# Designing a nanobody against a Fur family regulator

The target is a Fur family transcriptional regulator from Aminiphilus.

Target sequence: MTDDMVRERVEAYLQLLRERGCRLTEQRRIIIETLLENAEASVSVRDLAAKVHEKDASVGFATVYRTLLILEEMDILHQTNLGEGFSRFVLSEKGVHVHVRCRVCGAVTRLEQEDAKEKILEEWVAEKGFSLVPQSVQLAGICEECRRAGRREEDASPGPAFCDRAGPMRPFCRRRRFRGEFA

Starting nanobody, numbered sequentially: QVQLQESGGGLVQAGGSLRLSCAASGNTSGIRFWGWYRQAPGKERELVAGIDSLGYTYYADSVKGRFTISRDNAKNTVYLQMNSLKPEDTAVYYCAVIARRGGGRGSFDEYWGQGTQVTVSS

In silico complex, binder last:
Amino acid sequence: MTDDMVRERVEAYLQLLRERGCRLTEQRRIIIETLLENAEASVSVRDLAAKVHEKDASVGFATVYRTLLILEEMDILHQTNLGEGFSRFVLSEKGVHVHVRCRVCGAVTRLEQEDAKEKILEEWVAEKGFSLVPQSVQLAGICEECRRAGRREEDASPGPAFCDRAGPMRPFCRRRRFRGEFA
Amino acid sequence: QVQLQESGGGLVQAGGSLRLSCAASGNTSGIRFWGWYRQAPGKERELVAGIDSLGYTYYADSVKGRFTISRDNAKNTVYLQMNSLKPEDTAVYYCAVIARRGGGRGSFDEYWGQGTQVTVSS
């Protein structure tokens, strides 16, 4: 993304904040600029807060987090979990965002956006009476590395705490079931 | 609109443990983040541990592996289990939440407890 494109998007988002009656501050501008400059489709709150702090040491974690929550309520961001054991915020860009996670090793690959494939997904779920939520498409599979090595889900899965039936107390989905017992 | 009551602070010898509690009351349904912060004399307040409404946690590097945050939704209470305490952990510990301002979208406020003293003697 070019510097001009980033600058233009920053101003658009600041205008949306203004229209919602949110107070515009230099801190919020810095947070939004930093978010867009690190323009992969998702960001962890911890990493973003650290990068913002490098630019302005007066900006604390809570200020960053509150700004992200406001953007989420404006449908600019979406809070998600890619199976990493922590939350991310993903930009609500136009189009369908698809990730594929290996159930054996946990590797995540983002599929390239293609209009024809996105339309197929939208139409397919619509046949069943659903409207696709384009930010929430996550597929599961077994990656080539794990297939080639003969690894299976039951052989490599570290334990039942890995996001299975997770509630708020299951934020530790990345915790191993038991050190040593299954390794 | 959210009131927070901390408890569990005190004096403990190095290597010891304490468990802090923070009970939330009032309009608690809008809370999106629970945090434990600390402020040592002459230092700025820092986030020590946090847990979000999805249950995902954060820890400062200085306490990672020693402190554990947890939440009891039925009691609207968060806990900070502090193990292997060091003299540099001495501080006033504050519970704080980030919660939706009532009646509308797009606004979040912070609500703070009064603080509880933790003193770790060498």
């Amino acid at each position: 993304m070019t510097d001009d494109m980033v600058r233009e998007r920053v101003e658009a988002y600041l205008q949306l904040l203004r229209e919602r009656g949110c107070r515009l501050t230099e801190q919020r501008r810095i947070i939004i600029e930093t978010l867009l400059e690190n323009a992969e489709a998702s960001v962890s709150v911890r990493d973003l807060a650290a990068k913002v702090h490098e630019k302005d040491a007066s900006v604390g974690f809570a200020t960053v987090y509150r700004t992200l929550l406001i953007l989420e309520e404006m449908d600019i961001l979406h809070q998600t979990n890619l199976g990493e054991g922590f939350s991310r915020f993903v930009l609500s860009e136009k189009g369908v965002h698809v990730h594929v996670r290996c159930r054996v090793c946990g590797a995540v690959t983002r599929l390239e956006q293609e209009d024809a494939k996105e339309k197929i997904l939208e139409e397919w779920v619509a046949e069943k009476g659903f409207s696709l939520v384009p930010q929430s498409v996550q597929l599961a599979g077994i990656c080539e590395e794990c297939r080639r090595a003969g690894r299976r889900e039951e052989d490599a899965s570290p334990g039942p705490a890995f996001c299975d039936r997770a509630g708020p107390m299951r934020p530790f989905c990345r915790r191993r079931r038991f050190r040593g017992e299954f390794a | 609109q959210v009131q927070l009551q901390e408890s569990g602070g005190g004096l403990v010898q190095a290597g010891g443990s304490l468990r802090l509690s923070c009970a939330a009351s009032g309009n608690t349904s809008g809370i999106r983040f629970w945090g434990w912060y600390r402020q040592a004399p002459g230092k700025e307040r820092e986030l020590v541990a946090g847990i979000d409404s999805l249950g995902y946690t954060y820890y400062a590097d200085s306490v990672k592996g020693r402190f554990t945050i947890s939440r009891d939704n039925a009691k609207n209470t968060v806990y900070l289990q502090m193990n292997s305490l060091k003299p540099e952990d001495t501080a006033v510990y504050y519970c704080a939440v980030i919660a939706r301002r009532g009646g509308g979208r797009g606004s979040f406020d912070e609500y703070w407890g009064q603080g509880t003293q933790v003193t770790v003697s060498s």

All structures and binding effects here are computed, not measured, and may be mistaken.

## p.Asp52Ile and p.Tyr56Ala

Do p.Asp52Ile and p.Tyr56Ala make this nanobody a better binder?

Result: No, it is predicted to be far worse.

In the starting design, our incumbent, CDR2's Asp52 hydrogen-bonds to target Ser87. Its neighbour Tyr56 hydrogen-bonds to target Asn81 and rests against Gly85 and Phe86. Neither replacement side chain can hydrogen-bond, and no reliable binding arrangement emerges. Either loss could be responsible.

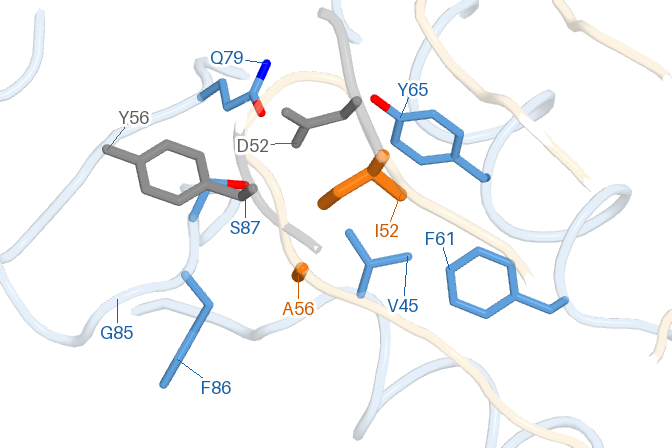
Binder changes p.Asp52Ile and p.Tyr56Ala near target Gln79, Gly85, Phe86 and Ser87, with old side chains gray, new ones orange and target residues blue. In every panel, a dashed line is a polar contact in that particular model; a bond that most other predictions lack is treated as absent in the text.

## p.Thr57Phe

Should we worry that p.Thr57Phe might wreck binding?

Result: No, predicted binding is about the same.

Thr57 in CDR2 has no lasting contact with the target. The binder shifts, but phenylalanine only grazes target Gly85 and Phe86, probably burying too little surface to help. The incumbent stays.

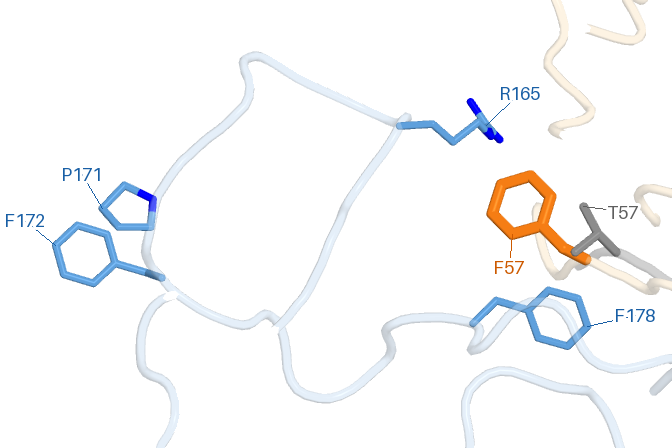
Binder change p.Thr57Phe with target Arg165, Pro171, Phe172 and Phe178.

## p.Thr57Ala and p.Ile98Leu

Is the binder improved by p.Thr57Ala and p.Ile98Leu?

Result: It appears not; modelled binding worsens.

Neither threonine nor alanine at 57 engages the target. CDR3's Ile98 nestles against Ala62, Tyr65 and Arg66 on a target helix, whereas leucine keeps only Arg66. As the binder moves, its Tyr37 reaches Ala62, but its Gly106 loses target Glu73 and its Phe108 loses Arg66. Isoleucine's branching may fit better, though that change is not tested alone.

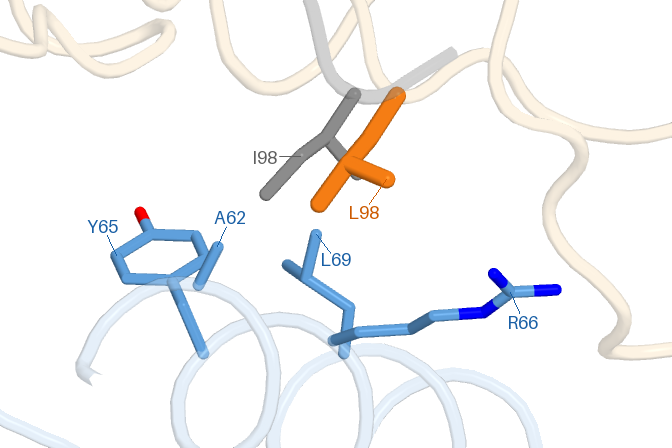
Binder change p.Ile98Leu with target Ala62, Tyr65, Arg66 and Leu69.

## p.Arg105Tyr

What is the binding outcome of p.Arg105Tyr?

Result: No meaningful shift is predicted.

CDR3's Arg105 lies against target Glu73 and hydrogen-bonds to its backbone. Tyrosine leans on target Arg20 instead, the binder repositions, and its Gly106 loses a hydrogen bond to Glu73. The new packing may offset these losses. We keep the incumbent.

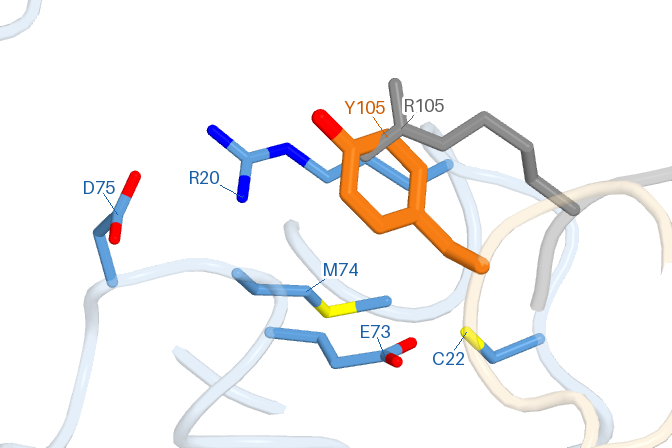
Binder change p.Arg105Tyr with target Arg20, Cys22 and Glu73.

## p.Arg32Pro and p.Thr57His

Do p.Arg32Pro and p.Thr57His make a better binder?

Result: No, a worse one, by prediction.

CDR1's Arg32 touches target Leu69, forms a salt bridge with Glu72 and hydrogen-bonds to Gln79. Proline retains only Leu69, and the binder shifts. Histidine at 57, like threonine, finds no steady partner, so arginine's lost polar contacts are the likelier cause.

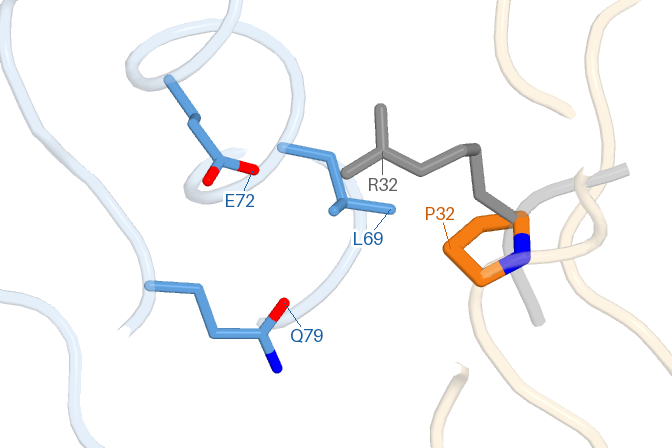
Binder change p.Arg32Pro with target Leu69, Glu72 and Gln79.

## p.Gly106Phe

Should we fear that p.Gly106Phe might ruin binding?

Result: No, it is expected to enhance it.

Gly106 in CDR3 offers just a backbone hydrogen bond to target Glu73. Phenylalanine gives that up and settles against target Arg20, Cys22, Ile70, Glu73 and Met74. Its ring plausibly covers greasy surface that glycine leaves exposed, including the carbon stems of charged residues. This design becomes the incumbent.

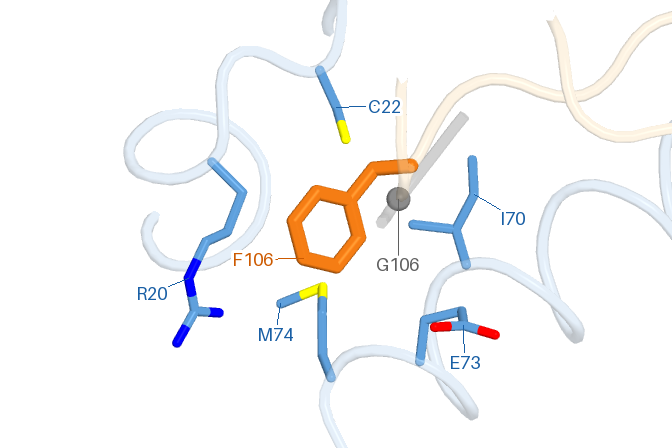
Binder change p.Gly106Phe with target Arg20, Cys22, Ile70, Glu73 and Met74.

## p.Phe33Tyr, p.Tyr59Leu and p.Glu110Lys

Is the binder improved by p.Phe33Tyr, p.Tyr59Leu and p.Glu110Lys?

Result: It appears not; predicted binding falls sharply.

In the incumbent, CDR1's Phe33 meets target Phe61 and Tyr65, and the backbone of CDR2's Tyr59 hydrogen-bonds to target Arg46. CDR3's Glu110 touches target Ala62 and pairs with Arg66. The new design has no dependable placement. Lysine could repel Arg66, or tyrosine's hydroxyl could crowd the aromatic contact, but we cannot separate the three changes.

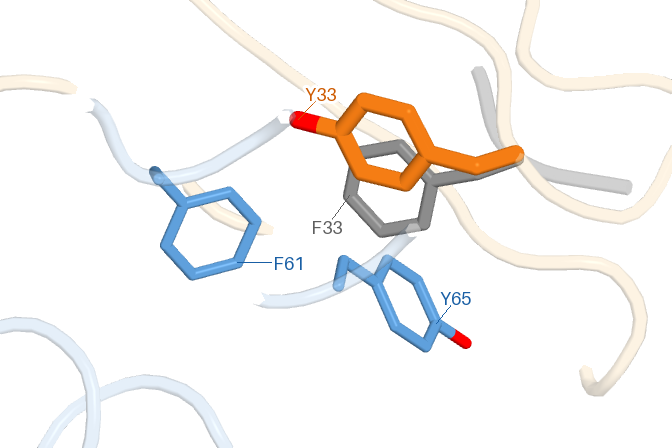
Binder change p.Phe33Tyr with target Phe61 and Tyr65.

## p.Arg32Gly, p.Phe33Leu and p.Phe108Ile

What do p.Arg32Gly, p.Phe33Leu and p.Phe108Ile do to binding?

Result: A large predicted reduction.

Glycine removes the binder's salt bridge to target Glu72. Smaller side chains replace two binder rings: Phe33, and CDR3's Phe108, which spans target Arg66, Leu69, Ile70 and Glu73. No convincing complex is modelled, perhaps because several grips on one helix loosen together.

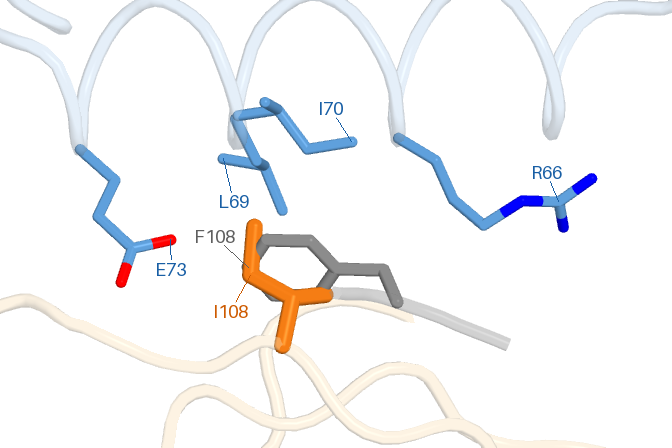
Binder change p.Phe108Ile with target Arg66, Leu69, Ile70 and Glu73.

## p.Tyr56Trp

Does p.Tyr56Trp make this a better binder?

Result: No, it is predicted to be much the same.

The incumbent's Tyr56 contacts target Asn81 and Ser87, hydrogen-bonding to the former. Tryptophan loses that bond but touches both residues and adds target Phe86 and Phe182. This looks like an even trade, and tyrosine stays.

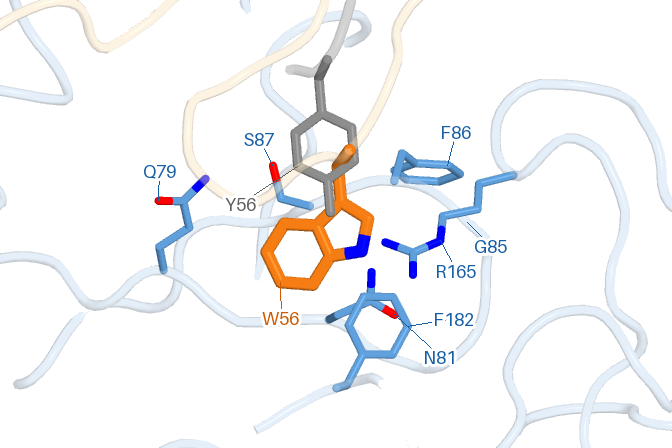
Binder change p.Tyr56Trp with target Asn81, Phe86, Ser87 and Phe182.

## p.Phe33Met and p.Phe106Arg

Should we worry that p.Phe33Met and p.Phe106Arg might wreck binding?

Result: Yes, binding is predicted to worsen greatly.

Flexible methionine replaces the ring facing target Phe61 and Tyr65, while arginine brings positive charge toward target Arg20 and the nonpolar Ile70 and Met74. Either could explain why no trustworthy binding position is found.

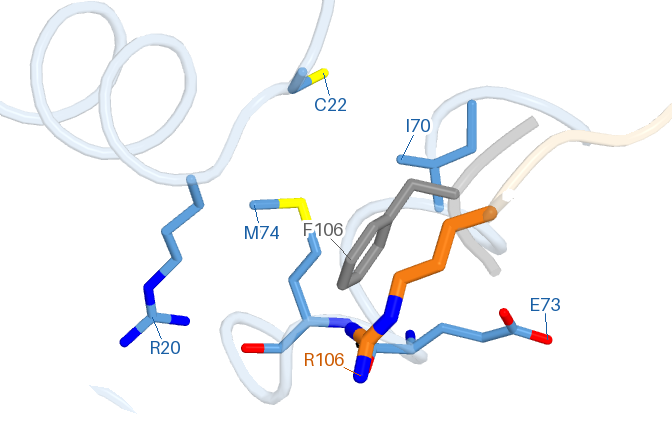
Binder change p.Phe106Arg with target Arg20, Ile70 and Met74.

## p.Leu54Arg, p.Tyr56Trp and p.Tyr58Glu

Is the binder improved by p.Leu54Arg, p.Tyr56Trp and p.Tyr58Glu?

Result: It appears so, in the prediction.

All three lie in CDR2. Leu54 simply touches target Gln79, whereas arginine hydrogen-bonds to its backbone and forms a salt bridge with target Glu72. Trp56 loses tyrosine's hydrogen bond but covers target Gln79, Thr80, Asn81 and Ser87. Glu58 keeps a hydrogen bond to Ser87 while giving up target Val45. In the framework, Tyr37 gains target Phe61 and Glu44 hydrogen-bonds to target His53.

Tryptophan alone made little difference, suggesting that the other changes or the combination matter. All three enter the incumbent.

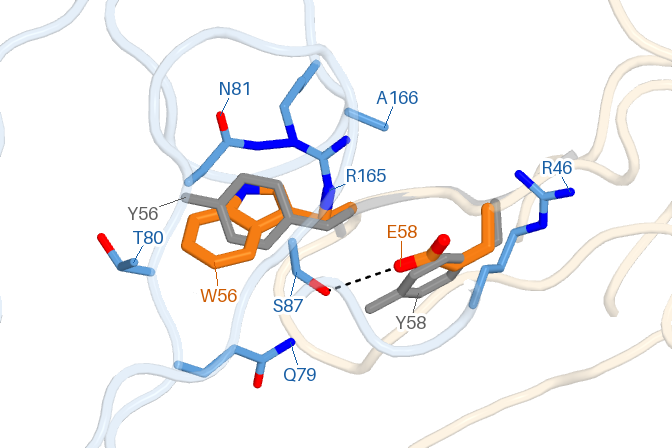
Binder changes p.Tyr56Trp and p.Tyr58Glu with target Arg46, Gln79, Thr80, Asn81 and Ser87.

## p.Ser29Ala

What is the binding outcome of p.Ser29Ala?

Result: No appreciable shift is computed.

Neither serine nor alanine at this CDR1 position holds a target contact, so the hydroxyl probably matters little. The incumbent stands.

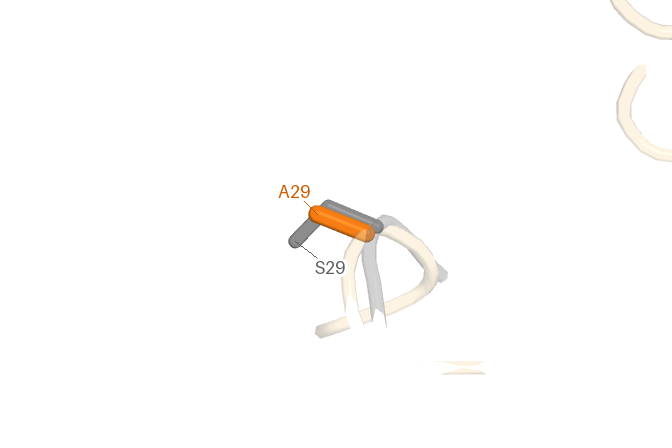
Binder change p.Ser29Ala, with no target residue near enough to draw.

## p.Arg32Tyr and p.Arg105Pro

Do p.Arg32Tyr and p.Arg105Pro make a better binder?

Result: No, a weaker one is predicted.

The incumbent's Arg32 now pairs with both target Glu72 and Glu73, while tyrosine keeps only the Leu69 contact. Pro105 merely brushes Glu73, losing arginine's hydrogen bond. Binder Phe106 gains a backbone bond to Glu73, but Trp56 loses packing with target Gln79, and Glu110 with target Arg66. Removing two positive charges from an acidic patch is a plausible cause.

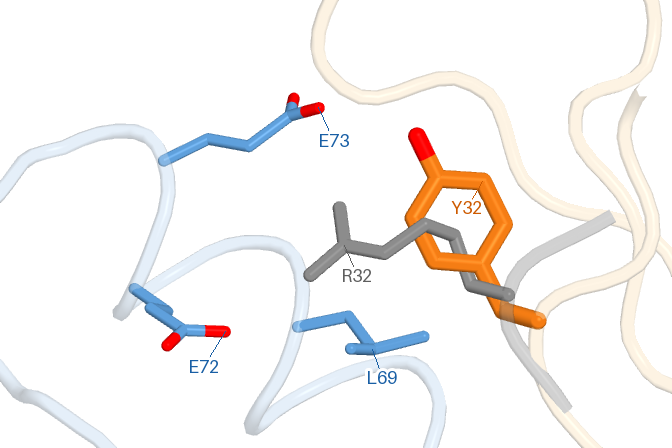
Binder change p.Arg32Tyr with target Leu69, Glu72 and Glu73.

## p.Asp52Asn and p.Gly103Asn

Should we fear that p.Asp52Asn and p.Gly103Asn might ruin binding?

Result: No, they are expected to strengthen it.

The incumbent's Asp52 hydrogen-bonds to target Gln79. Asparagine, whose amide both donates and accepts hydrogen bonds, engages Gln79 and Ser87. Binder Glu58 also gains a bond to Ser87's backbone. CDR3 position 103 makes no steady contact either way, so Asn52 is the likelier contributor, though an effect on loop shape remains possible. Both changes join the incumbent.

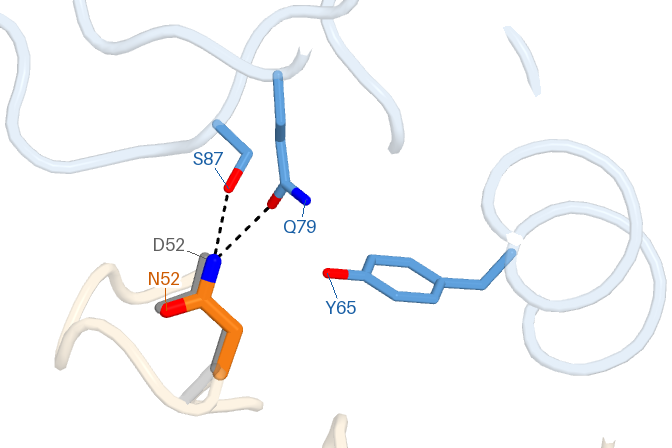
Binder change p.Asp52Asn with target Tyr65, Gln79 and Ser87.

## p.Asp109Glu and p.Glu110Asp

Is the binder improved by p.Asp109Glu and p.Glu110Asp?

Result: It appears not; predicted binding hardly moves.

Either acid at CDR3 position 109 only skims target Arg66. The shorter Asp110 loses packing against target Ala62 and Arg66 but preserves the salt bridge, suggesting that charge matters more than length. The incumbent remains.

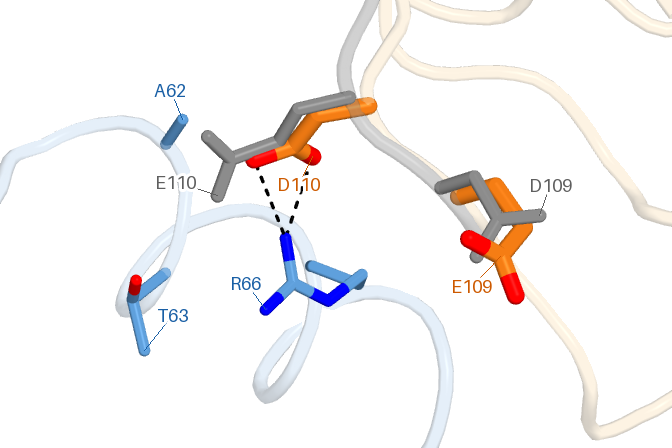
Binder changes p.Asp109Glu and p.Glu110Asp with target Ala62, Thr63 and Arg66.

## p.Thr57Lys, p.Arg105Tyr and p.Phe106Gly

What do p.Thr57Lys, p.Arg105Tyr and p.Phe106Gly do to binding?

Result: A predicted reduction.

Lys57 preserves the backbone hydrogen bond that Thr57 now makes with target Gly85, and binder Trp56 gains target Phe86. Tyr105 loses arginine's salt bridge and hydrogen bond to target Glu73. Gly106 regains its backbone bond to Glu73 but surrenders the ring's packing against target Arg20, Glu73 and Met74. Given the earlier single changes at 105 and 106, the missing ring is the leading suspect.

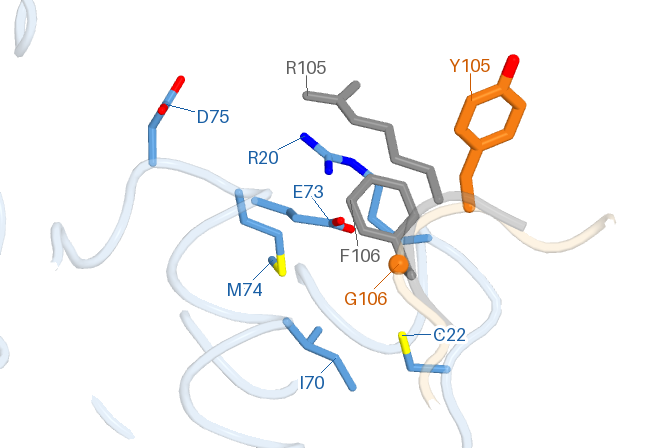
Binder changes p.Arg105Tyr and p.Phe106Gly with target Arg20, Glu73 and Met74.

## The final design

The best design carries p.Asp52Asn, p.Leu54Arg, p.Tyr56Trp, p.Tyr58Glu, p.Gly103Asn and p.Gly106Phe. It is predicted to bind far better than the starting nanobody, with moderate confidence in its interface.

Final sequence: QVQLQESGGGLVQAGGSLRLSCAASGNTSGIRFWGWYRQAPGKERELVAGINSRGWTEYADSVKGRFTISRDNAKNTVYLQMNSLKPEDTAVYYCAVIARRGNGRFSFDEYWGQGTQVTVSS

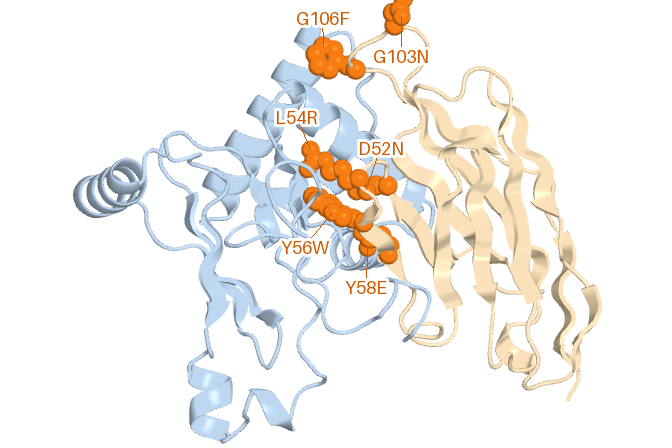
The final complex, with the target pale blue, the binder pale orange and side chains that differ from the start as orange spheres.

## What does this target want?

The predictions favor nonpolar cover along the target helix from Phe61 to Met74, supplied by binder Phe33, Ile98, Phe106 and Phe108. Only Phe106 has its benefit shown in isolation.

They also favor complementary charges: binder Arg32, Arg100 and Arg105 at target Glu72 and Glu73, an acid at 110 for target Arg66, and Asp61 for target Arg46. Against target Gln79 to Ser87, they favor hydrogen-bonding side chains at binder 52 and 58 and an aromatic ring at 56. Arg54 arrives in an improved design, but its salt bridge is not among the final contacts.

Binder positions 29, 57 and 109 seem more forgiving. The predictions discourage replacing Arg32, Phe33 or the rings at 106 and 108, reshaping Ile98, reversing the charge at 110, or stripping CDR2 of its polar and aromatic groups. Most of these warnings rest on combined changes, so individual blame remains uncertain.